# Reshaping a minibinder against 5-hydroxyisourate hydrolase

The binder covered a patch of β-strands and adjoining loops on 5-hydroxyisourate hydrolase, where leucine and proline side chains lay among histidines and a tyrosine. All structures and binding outcomes described here were computed rather than measured.

Target sequence: MSGARQSFPDPISSHVLDTSAGVPGRDIPISLWKLNQQDGKWLVVGNRQSTNNDGRASAFLTWDDFTIGVYKAHFEVAPYFQGKNQESFFPFCEIVFEVKNADQHYHIPLLLSPFSYTTYRGS

Starting binder, 72 residues: GLDGFLRAMDAVPPKDPGMAQYLAVLRATVERQKAKGLDPAGSRKVMEIILGDLKPVLNPEQVREFERVINQ

Computed backbone of the complex, before any changes:
């Protein structure tokens, strides 16, 4: 058993930071999808979550359900900007990432503004 | 405070250009919030939020330093 399973209750966490306002991106729905390598289709996995008042979301998957593969996180950002009366370029945002070690914890930040977004993963 | 937090961020050596860009975006967010003239509670909240995004790219000693700065 890896130390990540001991240190983190769930394998995947996310955070939405509204970088244009410098505040958390609150109440943003996030769903997690896994690529079926055999047919090229995305399948929703785990539980859809919404970011809390700190812009954080977790508990998408349990460690028992976490497997190696290609995932995407899908962020429903348009209602967030609509609620702020802001135009945005994005109907939604997606971050595609590869899990090569299912014993590690993955934090997937979305640094979000109306016309750009960034994520980062260290090696 | 926020000035101490910014100094702590400046002390983090980026290990690659992607990390440097990530740190720069986070730093700019802190600077934007500092310019609003936040009270101590608002400043602490900003630092806690940004530390959450820093932790995954920091070693434990760096994390302790940021926590020390936040808690004064």
């Amino acid at each position: 058993m890896s130390g990540a399973r001991q240190s983190f209750p769930d394998p995947i966490s996310s955070h939405v930071l509204d970088t244009s306002a410098g505040v958390p991106g609150r109440d943003i729905p996030i769903s997690l999808w896994k690529l079926n390598q055999q047919d090229g289709k995305w399948l929703v996995v785990g539980n859809r979550q919404s970011t809390n008042n700190d812009g954080r979301a977790s508990a998408f998957l349990t460690w028992d359900d976490f497997t190696i593969g290609v995932y995407k996180a899908h962020f429903e950002v348009a209602p967030y900007f609509q609620g702020k009366n802001q135009e945005s370029f994005f109907p939604f945002c997606e971050i595609v990432f590869e899990v090569k070690n299912a014993d590690q914890h993955y934090h997937i930040p979305l640094l979000l503004s109306p016309f750009s977004y960034t994520t980062y993963r260290g090696s | 405070g926020l000035d101490g937090f910014l100094r702590a961020m400046d002390a983090v050596p980026p290990k690659d250009p992607g990390m440097a860009q990530y740190l720069a975006v986070l730093r700019a967010t802190v600077e934007r919030q500092k310019a609003k003239g936040l009270d101590p509670a608002g400043s602490r909240k900003v630092m806690e939020i940004i530390l959450g995004d820093l932790k995954p790219v920091l070693n434990p000693e760096q994390v302790r330093e940021f926590e020390r700065v936040i808690n004064q």

In the starting model, binder helix 2 laid Tyr22, Val25 and Leu26 against target Leu111, while helix 3 brought Ile50 to target Leu17 and hydrogen-bonded Asp53 to target His15 and His107. Each mutant was built on, and compared with, the best design so far, called the parent.

## G18N+L26A

Both substitutions fell in binder helix 2, where Gly18 grazed target Tyr120 and Leu26 rested on target Leu111. The mutant was predicted to bind far more loosely than the parent. It had no reliable pose, so its contacts could not be read. Shortening the leucine may have removed needed hydrophobic surface, though G18N could have contributed.

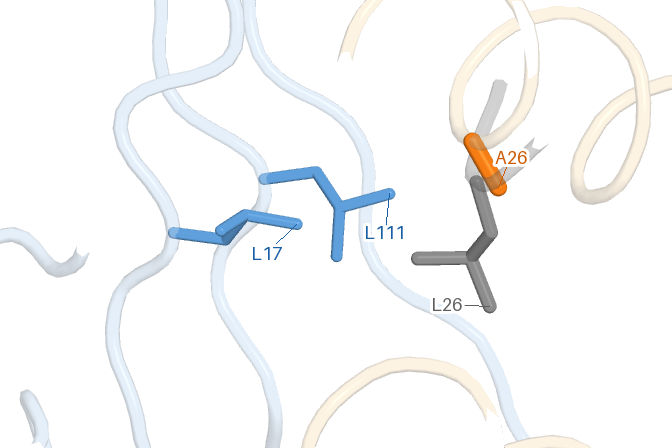
L26A beside target Leu17 and Leu111, with the old side chain gray, the new one orange and target residues blue. Only one of the repeated predictions is pictured each time, with dashes for its possible hydrogen bonds; some don't hold up in repeat predictions, and the text doesn't count them.

## K15R+L26R

Binder Lys15, in a loop, had no steady partner, whereas Leu26 lay on target Leu111. When both became arginine, computed binding got far worse. Again no convincing pose emerged. A charge against a leucine surface seemed the likelier cause, but the substitutions were not separated.

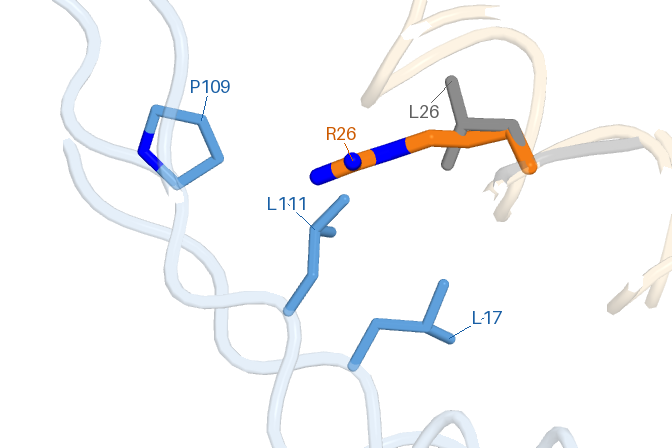
L26R laid onto the parent's pose, with target Leu17, Pro109 and Leu111.

## G18Y+L26S

Here tyrosine replaced binder Gly18, at the edge of target Tyr120, and serine replaced the leucine on target Leu111. With these swapped in, the binder ended up far weaker in the prediction. It could not be placed with confidence. Three such pairs had now removed binder Leu26, which suggested a need for nonpolar bulk there.

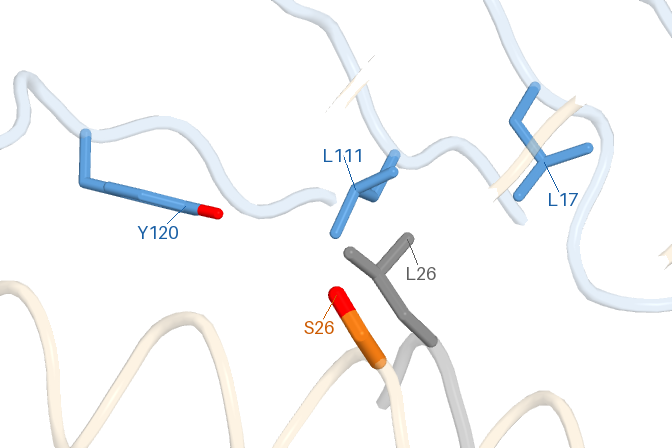
L26S with target Leu17, Leu111 and Tyr120.

## L26F+G52A

Binder Leu26 touched target Leu111, and Gly52, in helix 3, only brushed target Arg56 and His107. The predicted outcome of changing both was an improvement, and this mutant became the parent.

Phe26 reached target Leu17 as well as Leu111, and the Ala52 backbone hydrogen-bonded to target Arg56, which gave up its bond to binder Ile49. Other contacts shifted too, and binder Lys45 lost its salt bridge to target Asp54. Broader hydrophobic coverage or a helix steadied by alanine could each have helped.

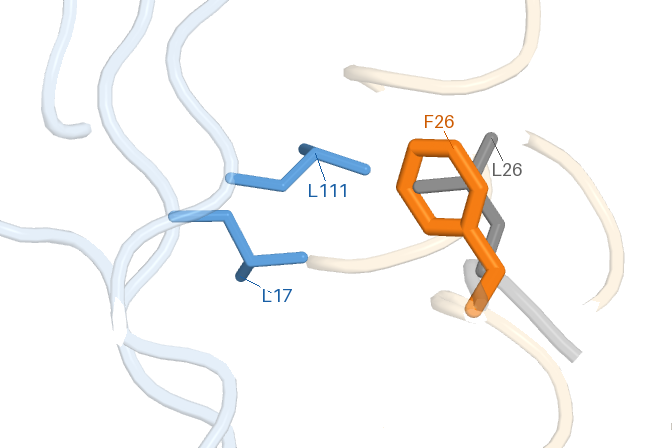
L26F with target Leu17 and Leu111.

## D53T

In this parent, Asp53 of binder helix 3 leaned on target His15. The threonine mutant was predicted to bind far more tightly and was carried forward. Thr53 kept that contact and added target Leu17. Its methyl group probably suited the leucine, and removing a carboxylate would have lowered the cost of shedding water at the interface.

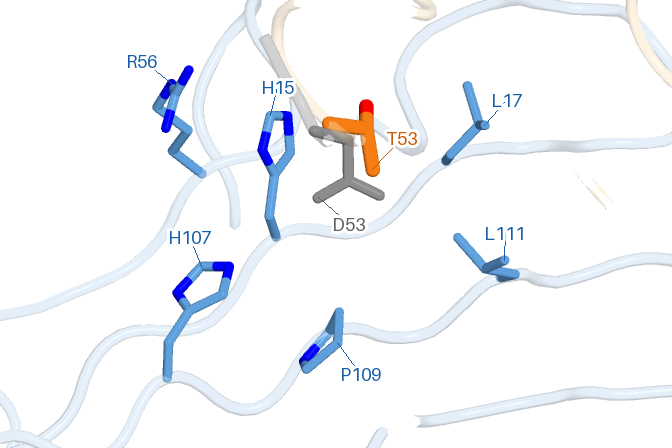
D53T among target His15, Leu17, Arg56, His107, Pro109 and Leu111.

## N59T

Binder Asn59 sat in a loop with no lasting target contact. With threonine there, modelled binding stayed about where it was, and the parent was retained. Thr59 found no partner either, which presumably explained the indifference.

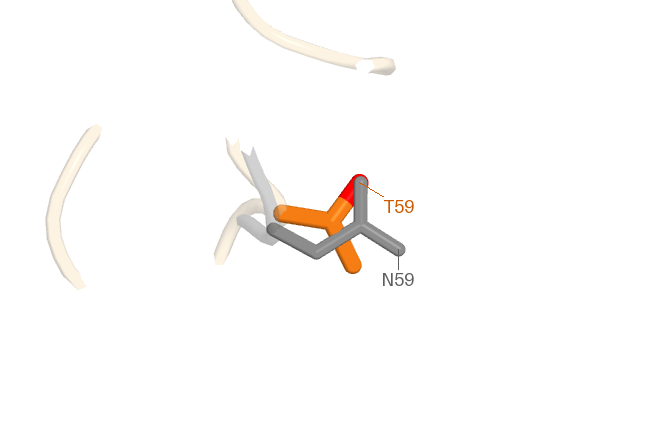
N59T, with no target residue near enough to draw.

## D16A+I49M

Binder Asp16, in a loop, lay against target Tyr120 and hydrogen-bonded to it, while Ile49 in helix 3 covered target Val23 and Pro24. Swapping in alanine and methionine left a much weaker predicted binder.

Ala16 lost hold of the tyrosine, and Met49 spread onto target Leu17 and Gly22 as well. Binder Ile50 came off Leu17, and Thr53 traded packing for a hydrogen bond at target His15. Either the lost tyrosine contact or crowding by methionine could have been responsible.

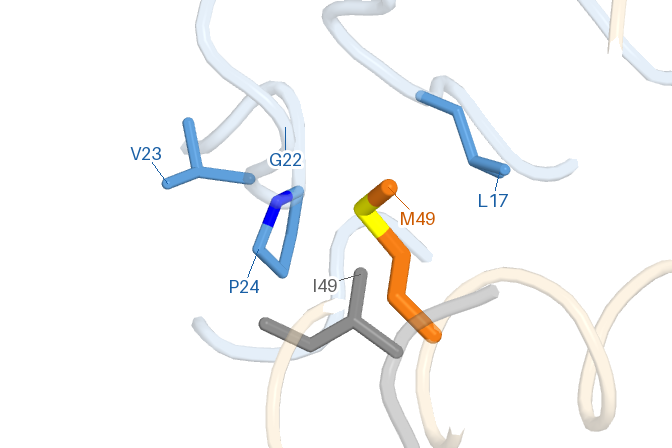
I49M with target Leu17, Gly22, Val23 and Pro24.

## Q21V+F26L+K45R+T53H

Binder Gln21 in helix 2 and Lys45 in helix 3 had no steady partners. Phe26 covered target Leu17 and Leu111, and Thr53 met target His15 and Leu17. The four substitutions brought a computed improvement and gave the next parent.

His53 hydrogen-bonded to target His15 and nestled against it, Val16, Leu17 and Leu111. The restored Leu26 kept only Leu111, Val21 skimmed target Thr118, and Arg45 stayed free. The imidazole's wider reach was a plausible explanation, although this mutant did not isolate it.

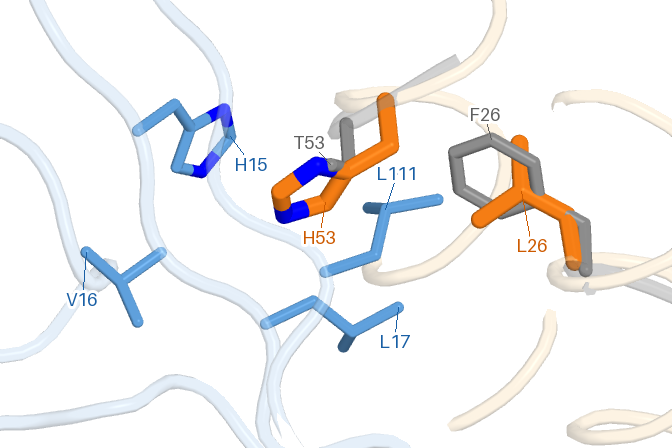
T53H and F26L with target His15, Val16, Leu17 and Leu111.

## G18W

Gly18 of binder helix 2 made only glancing contact with target Tyr120. With tryptophan there, binding was expected to be looser than the parent's. Trp18 did settle on the tyrosine, but binder Asp16 stopped packing against it, so the indole may have disturbed a better arrangement than it supplied.

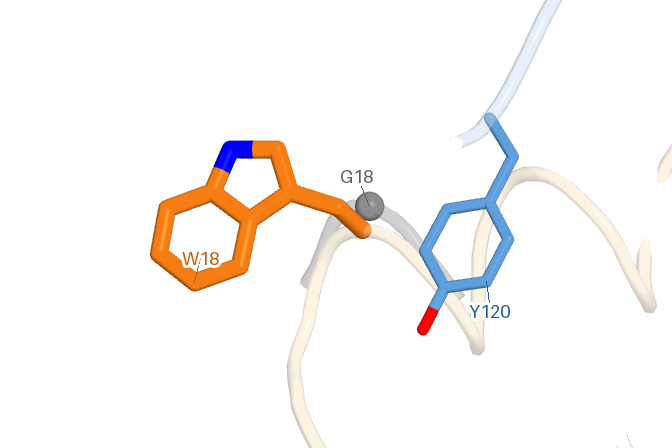
G18W beside target Tyr120.

## H53F

Binder His53 hydrogen-bonded to target His15 and also touched Val16, Leu17 and Leu111. When it came to phenylalanine, predicted binding held about level, and the parent kept its histidine. Phe53 covered the same residues without the hydrogen bond. The fit of a flat ring apparently mattered more than that bond, or extra hydrophobicity compensated for its loss.

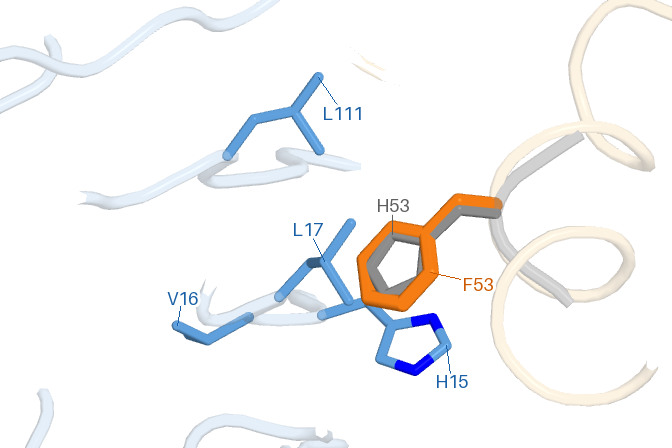
H53F with target His15, Val16, Leu17 and Leu111.

## H53D

This substitution returned the starting aspartate to binder position 53, where histidine had spanned target His15, Val16, Leu17 and Leu111. The binder ended up far weaker in the calculation. Asp53 still hydrogen-bonded to target His15 and touched Leu111, but it lost Val16 and Leu17. The bond evidently could not make up for less packing and a charge on a largely nonpolar patch.

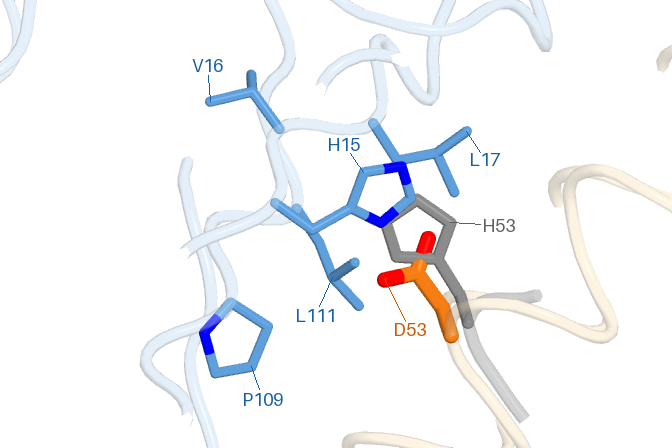
H53D with target His15, Val16, Leu17, Pro109 and Leu111.

## M19R+Q33S+I49H+P56I

In binder helix 2, Met19 touched target Tyr120 and Gln33 touched target Gly22. Further along, Ile49 met target Pro24, and the loop residue Pro56 met target His107. The modelled result of replacing all four was a decline.

Arg19 and His49 kept their partners, but Ser33 and Ile56 made only faint contact, and binder Asp16 no longer packed against Tyr120. Several small losses around the rim may have added up.

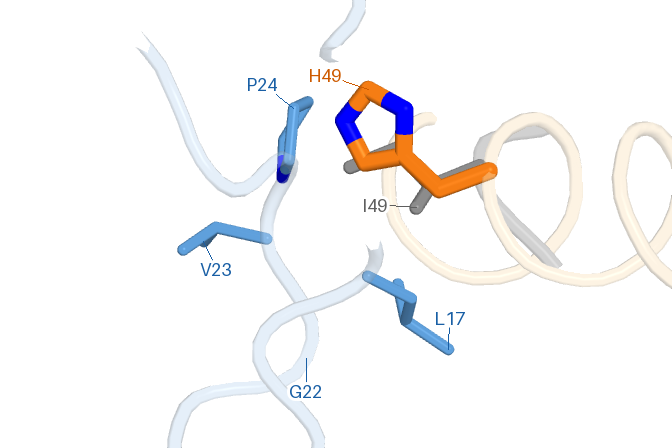
I49H with target Leu17, Gly22, Val23 and Pro24.

## L26N

Binder Leu26, seated on target Leu111, was this time replaced alone. The asparagine mutant was predicted to be looser than the parent. Asn26 merely grazed target Leu17 and Leu111. Because asparagine has roughly leucine's shape but is polar, this supported the idea that the position needed a hydrophobic side chain.

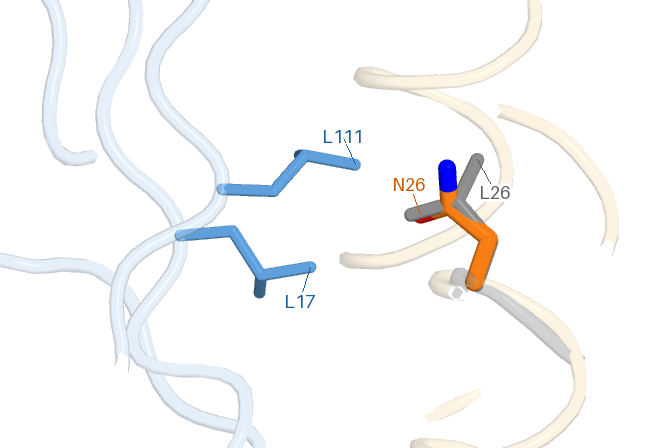
L26N with target Leu17 and Leu111.

## V25T+Q33Y+H53L+P56F

Binder Val25 lay on target Leu111, Gln33 on target Gly22 and Pro56 on target His107, while His53 filled the patch beside target His15. For this set of substitutions, computed binding got far worse.

Yet new contacts appeared: Tyr33 hydrogen-bonded to the backbone of target Gly22, Phe56 reached target Phe8 and His105, and binder Arg45 formed a salt bridge with target Asp54. Leu53, however, lost target Val16 and the His15 hydrogen bond, and Thr25 brought a hydroxyl near Leu111. Those costs may have dominated, but the contacts did not clearly explain so large a drop.

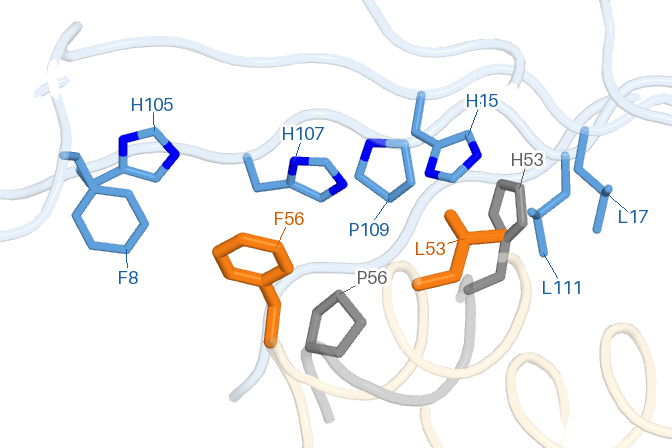
H53L and P56F with target Phe8, His15, Leu17, His105, His107, Pro109 and Leu111.

## Y22I

Tyr22 of binder helix 2 bridged target Pro109, Leu111 and Tyr120. Swapping in isoleucine produced a far weaker predicted binder. Ile22 no longer reached Pro109, and binder Asp16 and Met19 both let go of target Tyr120, which now met binder His53 and Pro56. The ring at position 22 had probably both filled space and held the target tyrosine where its other partners could reach it.

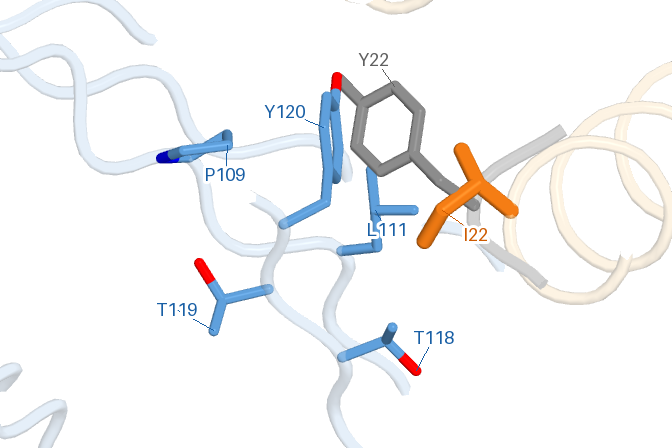
Y22I with target Pro109, Leu111, Thr118, Thr119 and Tyr120.

## G18A+M19Q+H53F+P60E

Binder Gly18 brushed target Tyr120 and Met19 rested on it. His53 was bonded to target His15, and Pro60, in helix 4, had no steady partner. The predicted outcome of the combined change was a decline.

Gln19 gained a hydrogen bond to Tyr120 while binder Asp16 lost its hold there. Phe53 lacked the His15 bond but reached target Pro109, which binder Tyr22 vacated. Ala18 and Glu60 added no contacts. Since H53F alone had been about neutral, the cause probably lay in the other substitutions or their combination with it.

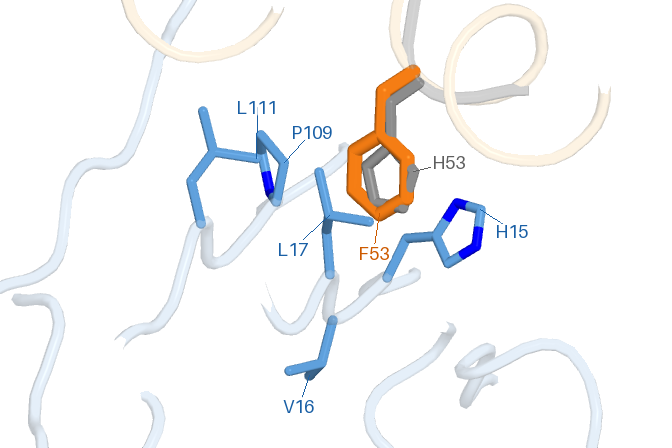
H53F with target His15, Val16, Leu17, Pro109 and Leu111.

## The final design: Q21V+K45R+G52A+D53H

The best design was the mutant made by Q21V+F26L+K45R+T53H, which inherited G52A and restored the original Leu26. It had a confidently modelled interface and was predicted to bind far better than the start.

Final sequence: GLDGFLRAMDAVPPKDPGMAVYLAVLRATVERQKAKGLDPAGSRRVMEIILAHLKPVLNPEQVREFERVINQ

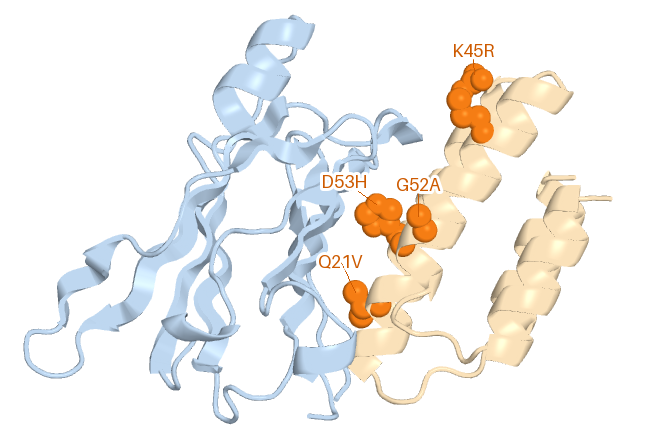
The final complex, with the target pale blue, the binder pale orange and side chains that differ from the start as orange spheres.

The predictions favored a binder that covered target Leu17, Pro109 and Leu111 with well-fitted, uncharged side chains. On the binder, that meant tyrosine at 22, leucine or phenylalanine at 26, and histidine or phenylalanine at 53, beside target His15, with Val25 and Ile50 completing the patch. They also favored keeping binder Asp16 and Met19 around target Tyr120, although neither was changed alone.

The things to avoid were small, polar or charged side chains at binder position 26, aspartate at 53, loss of the ring at 22 and bulk at 18. Extra contacts at the rim brought no predicted gain when they came with a disturbed central patch or a loosened hold on target Tyr120.